# Tuning a minibinder against ribonuclease VapC

The starting design was a 67-residue minibinder whose three helices sat against a mostly helical patch of ribonuclease VapC.

Target sequence: MLKYMLDTCICIYTLKNRPQRVRKTFQFYHNQLCISTVTLMELIKGAEKSGNPKANMMVLEGFVARLAVLDFDSKAAVHAGQIIAELERSGLRIGAYDNQIAGHARSQGLIIVTNNVREFERVAGLRVENWVN

Starting design: NNMTKEERIEWLKGRIVYFLVELEKAEYIDSETVAFLAKDALDEGSLDILERKYSVFGARYEEVVLN

Every structure here was computed, and every binding change reflects a prediction model's assessment of the interface rather than a measurement.

The target's M58 lay at the center, surrounded by the binder's L23, Y28, I29, L37 and F57. Nearby, binder F36 rested against target R18 and V59. Salt bridges joined binder D40, E44 and R60 to target R23, R66 and E61, respectively.

Each variant was built from the best design so far, called the working design, and compared with it. All swaps were in the binder, and target residues are labeled as such.

## F36Y and V56R

F36 leaned on target R18 and V59, and V56 on target E61. In the presence of both swaps, predicted binding appeared greatly diminished. The model found no reliable pose, leaving it unclear which swap was responsible.

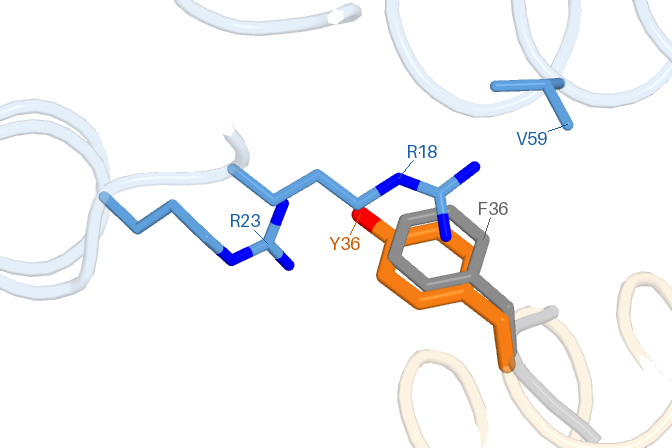
F36Y overlaid on the earlier pose, with the old side chain gray, the new one orange, and target R18, R23 and V59 blue. These views use one predicted model apiece and draw its polar contacts as dashes; the description keeps to bonds found in a majority of the models.

## D43N

D43, in the second helix, had no steady target contact. The change to asparagine badly hurt predicted binding, and the pose became uncertain. The negative charge may have mattered, but the contacts did not explain the loss.

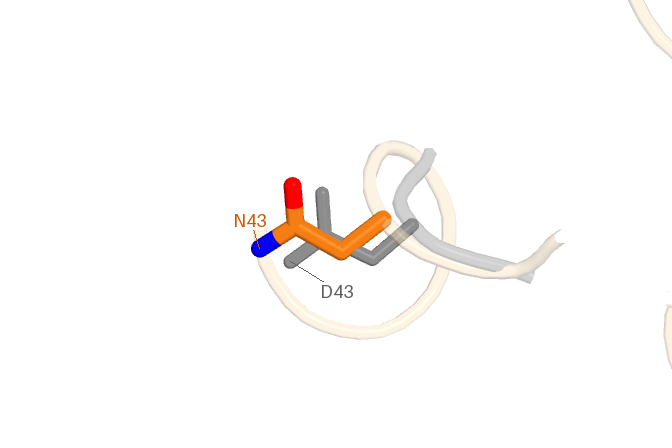
D43N, with no target residue close enough to draw.

## F57K

F57, in the third helix, pressed against target M58. Basically, lysine pushed predicted binding sharply downward. No dependable pose emerged, probably because a charged side chain suited the greasy cluster around that methionine poorly.

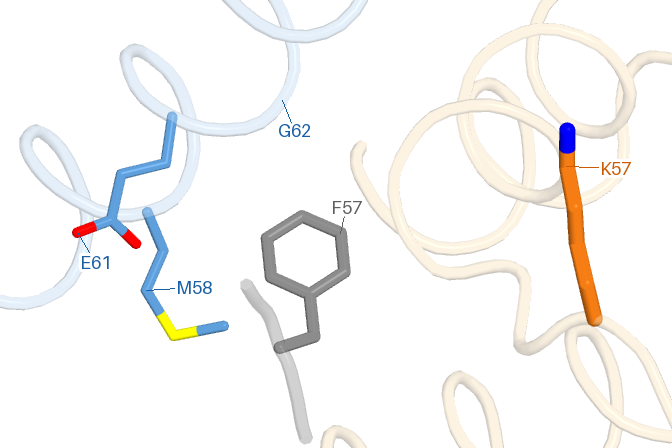
F57K overlaid on the earlier pose, near target M58, E61 and G62.

## V56I

V56 met target E61 from the third helix. In the V56I variant, the modelled interaction was roughly preserved. Isoleucine kept that contact, suggesting room for an extra methyl group. Elsewhere, binder D30 gained a hydrogen bond to target N52, and binder K53 no longer sat close to target R66. The working design stayed unchanged.

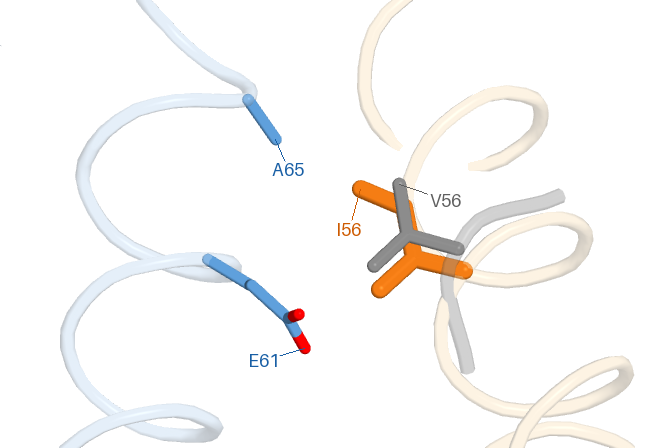
V56I beside target E61 and A65.

## I29V and F36Y

The loop residue I29 touched target A55 and M58, while F36 touched target R18 and V59. With these swaps present, predicted binding appeared enhanced, and both entered the working design.

V29 kept only the contact with target M58, and Y36 retained both partners. Tyrosine's polar tip might suit a neighboring arginine, although neither swap was tested alone. Its acceptance here suggested that V56R had caused the earlier loss.

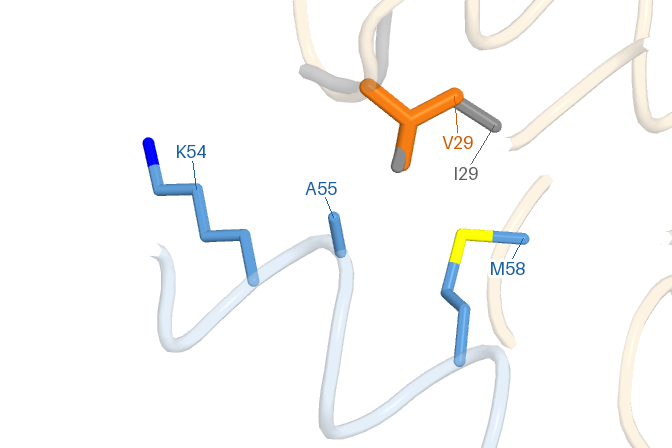
I29V beside target K54, A55 and M58.

## L37R and F57L

L37, in the second helix, covered target M58 and V59, and F57 also met that methionine. The double change hurt predicted binding severely. The binder could not be placed reliably, plausibly because the nonpolar cluster had gained a charge and lost a ring.

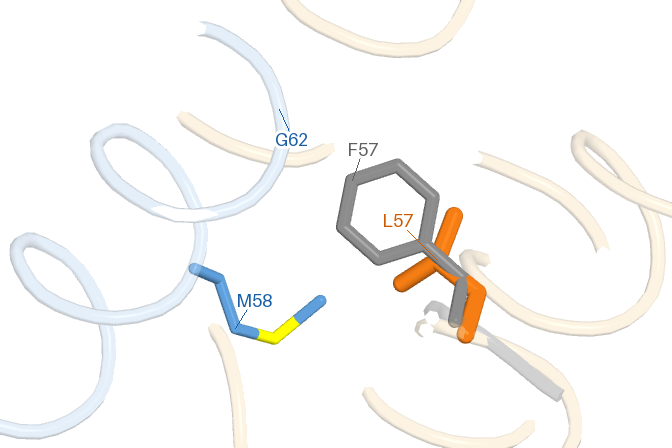
F57L overlaid on the earlier pose, near target M58 and G62.

## D48T

D48, early in the third helix, only grazed target H30 and N31. Threonine drove predicted binding far downward, leaving no trustworthy pose. Such light contacts hardly explained it, though aspartate can stabilize the start of a helix.

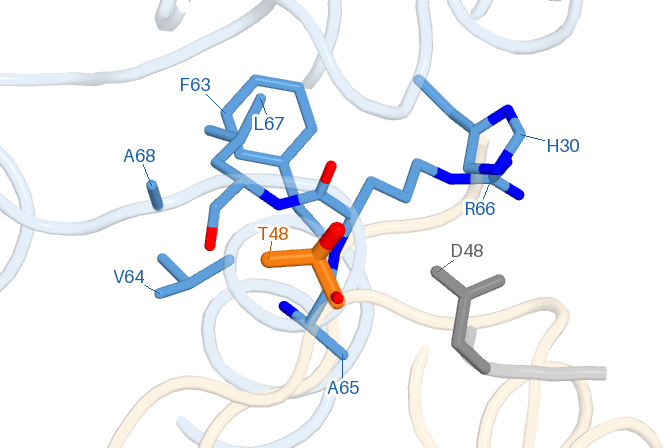
D48T overlaid on the earlier pose, near target H30 and F63 through A68.

## L20I and D48Q

L20, in the first helix, brushed target M58, while D48 brushed target H30 and N31. In this variant, the modelled interaction was greatly weakened and the pose was unresolved. Losing D48 again was suggestive, but L20I could also have contributed.

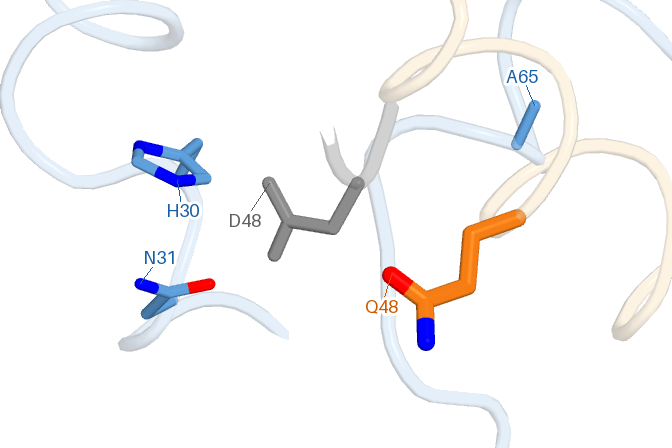
D48Q overlaid on the earlier pose, near target H30, N31 and A65.

## Y36D and E44A

Y36 lay against target R18 and V59, and the loop residue E44 paired with target R66. In the presence of these swaps, predicted binding appeared much diminished. No convincing pose remained, perhaps because an aromatic contact and a salt bridge were removed together.

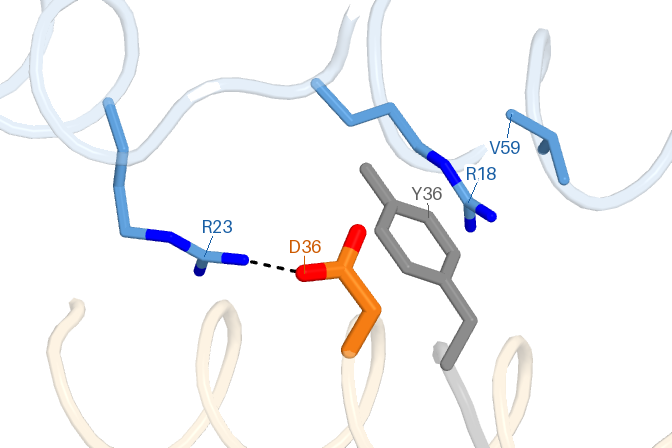
Y36D with target R18, R23 and V59.

## L37P and K53V

L37 contacted target M58 and V59. K53, in the third helix, lay over target G62 and A65, near the like charge of target R66. These changes hurt predicted binding badly, and the model could not settle on a placement. Proline may have disrupted the second helix, though valine's share was unknown.

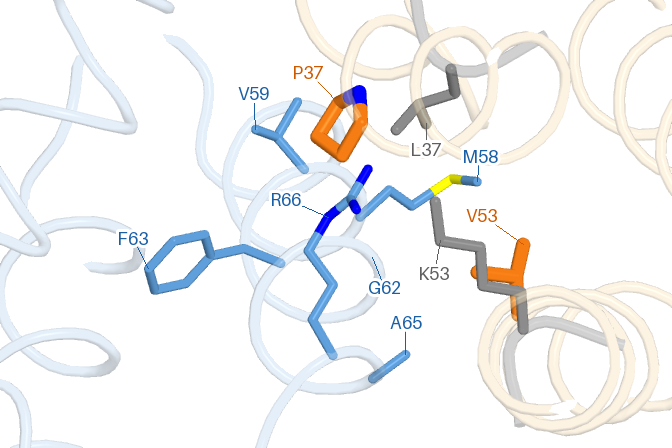
L37P and K53V overlaid on the earlier pose, near target M58, V59, G62, A65 and R66.

## D30P and K53M

The loop residue D30 skimmed target N52 and A55, while K53 sat by target G62, A65 and R66. Basically, this pair pushed predicted binding upward, and both swaps joined the working design.

P30 nestled against target A55, and M53 only lightly touched target A65 and R66. Proline may have steadied the loop, and methionine may have relieved charge repulsion, but their contributions could not be separated.

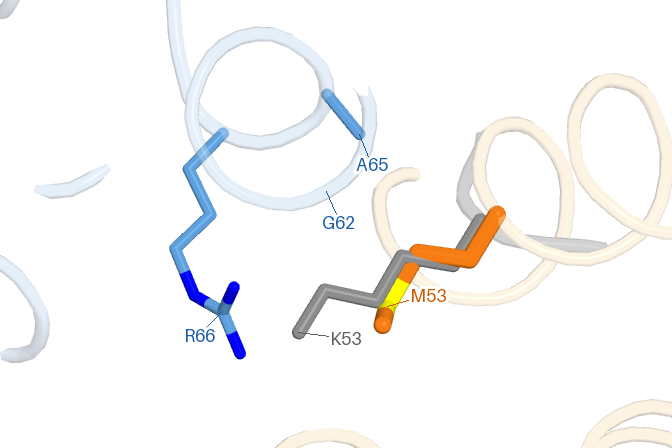
K53M beside target G62, A65 and R66.

## V29I

By now, V29 touched both target A55 and M58. In the variant restoring isoleucine, the modelled interaction was strengthened, so I29 returned to the working design. Its partners were the same, but the larger side chain probably filled the space better. That hinted that Y36 had driven the earlier paired gain.

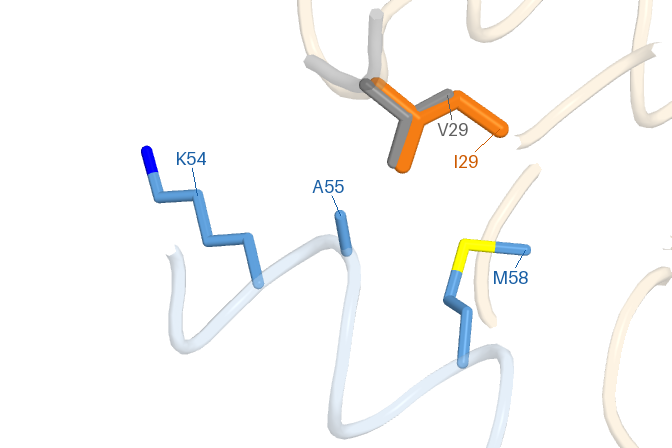
V29I beside target K54, A55 and M58.

## D43N and M53K

D43 now grazed target R23 and Q27, and M53 grazed target A65. With both swaps present, predicted binding appeared sharply diminished, with no reliable pose. D43N had already been damaging alone, and restoring a positive charge near target R66 may have added to the cost.

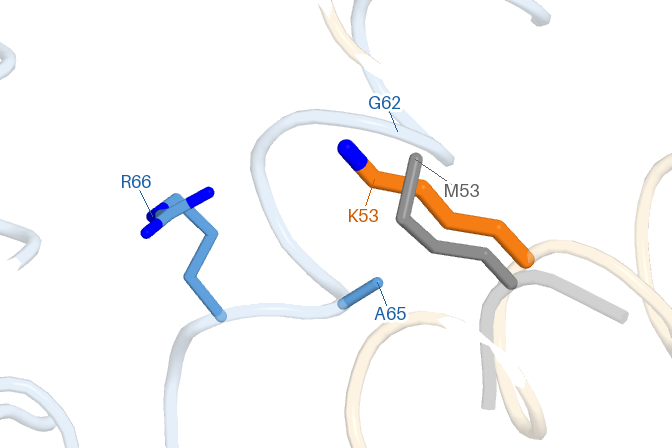
M53K with target G62, A65 and R66.

## K39A and F57Y

K39, in the second helix, sat near the similarly charged target R23, and F57 rested on target M58. The combined change hurt predicted binding and was dropped.

A39 made no steady contact, Y57 still met target M58, and binder S46 gained a hydrogen bond to target H30. A hydroxyl in the nonpolar cluster may have outweighed any relief of repulsion, though neither swap was isolated.

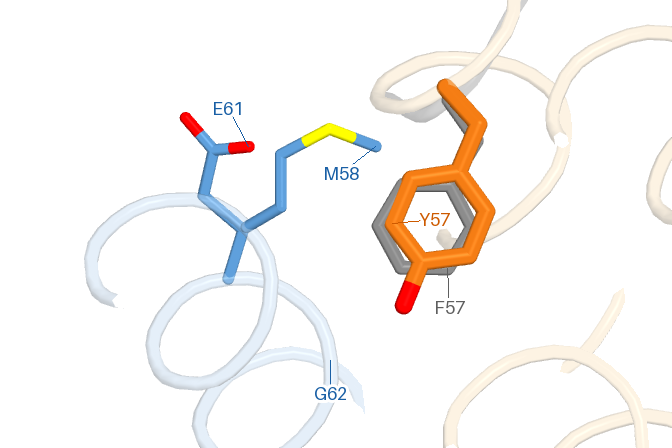
F57Y beside target M58, E61 and G62.

## V34A and M53F

V34, in the second helix, had no consistent target partner, and M53 just reached target A65. Together, the swaps moved predicted binding essentially nowhere, and neither was kept. A34 stayed out of contact, while F53 spread across target G62, A65 and R66. More contact did not guarantee a gain.

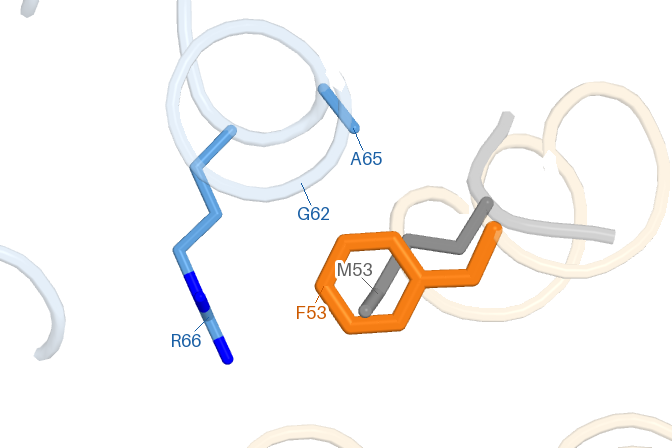
M53F beside target G62, A65 and R66.

## P30M and L37M

P30 sat against target A55, and L37 against target M58. In the double-methionine variant, the modelled interaction was severely weakened. No clear pose emerged. Both replacements were nonpolar, so lost shape or rigidity seemed a likely cause.

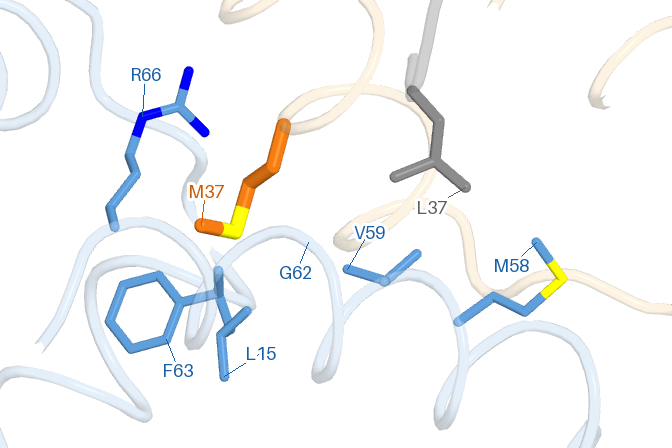
L37M overlaid on the earlier pose, near target L15, M58, V59 and F63.

## D43I and V56Q

D43 lightly touched target R23 and Q27, while V56 leaned on target E61. In the presence of this pair, predicted binding appeared greatly diminished. I43 settled against target R23, but Q56 only skimmed target E61, G62 and A65. Losing an acid near arginine, loosening the fit at position 56, or both could have been responsible.

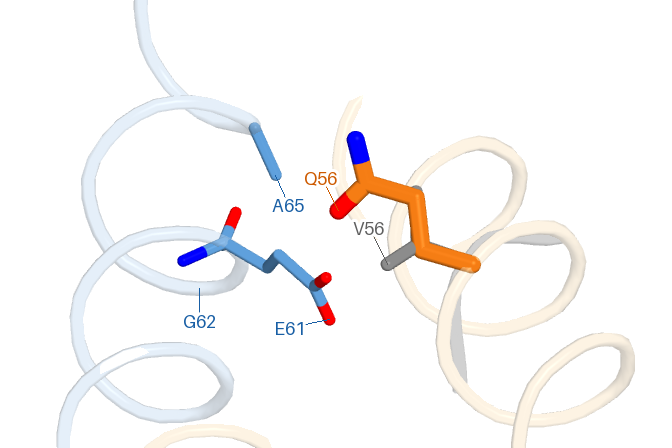
V56Q beside target E61, G62 and A65.

## E44K

E44 formed a salt bridge with target R66. The change to lysine hurt predicted binding severely. K44 scarcely reached the arginine, and turning attraction into repulsion was the likely reason.

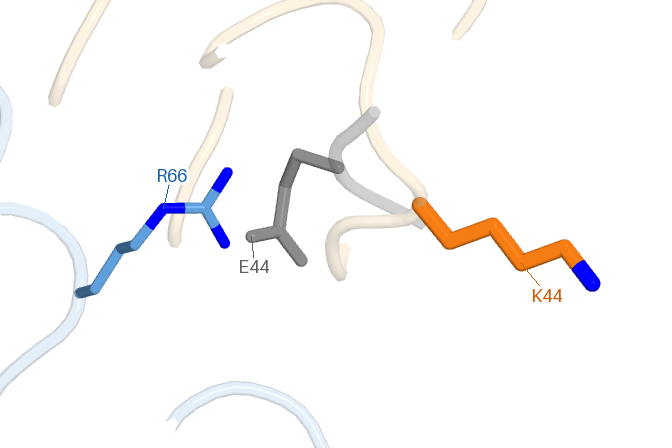
E44K beside target R66.

## R60H

R60, in the third helix, formed a salt bridge with target E61. Basically, histidine pushed predicted binding upward, and it joined the working design.

H60 hydrogen-bonded to target E61 and rested against both it and target M58. A backbone hydrogen bond between binder D40 and target R66 disappeared. The compact ring probably helped by extending the central cluster while keeping a polar link to the glutamate.

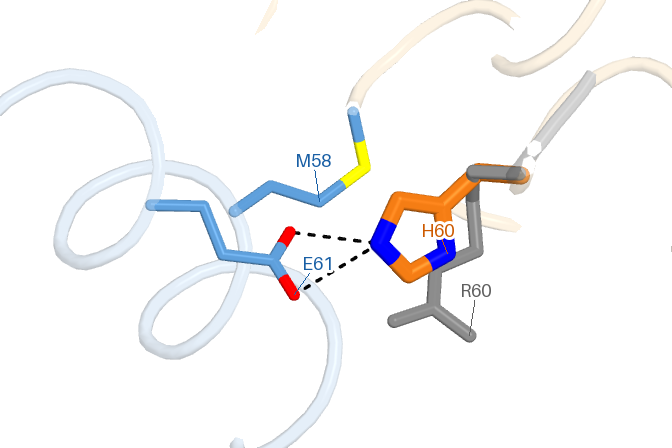
R60H beside target M58 and E61.

## The design with D30P, F36Y, K53M and R60H

The best design carried these four swaps. It had a confidently modelled interface and was predicted to bind far better than the start.

Final sequence: NNMTKEERIEWLKGRIVYFLVELEKAEYIPSETVAYLAKDALDEGSLDILERMYSVFGAHYEEVVLN

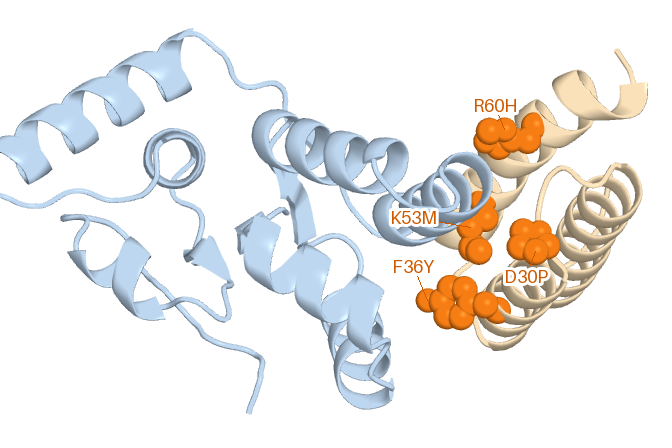
The final complex, with the target pale blue, the binder pale orange and the changed side chains as orange spheres.

## What VapC wants from a binder

The predictions favored a closely fitted, largely nonpolar cover over target A55, M58 and V59, supplied by binder L23, Y28, I29, T33, L37 and F57. Isoleucine beat valine at position 29, and histidine beat arginine at 60, where it reached both target M58 and E61. P30, Y36 and an uncharged residue at 53 also belonged to the favored design, although each arrived in a pair. Position 56 accepted valine or isoleucine.

Around that center, the predictions favored keeping the binder's acids: D40 and E44 facing the target's R23 and R66, D48 beside target H30, and D43 despite its sparse contacts. They argued against removing those acids where tested, putting charge into the central cluster and, less certainly, placing proline at 37 or long polar side chains at 56.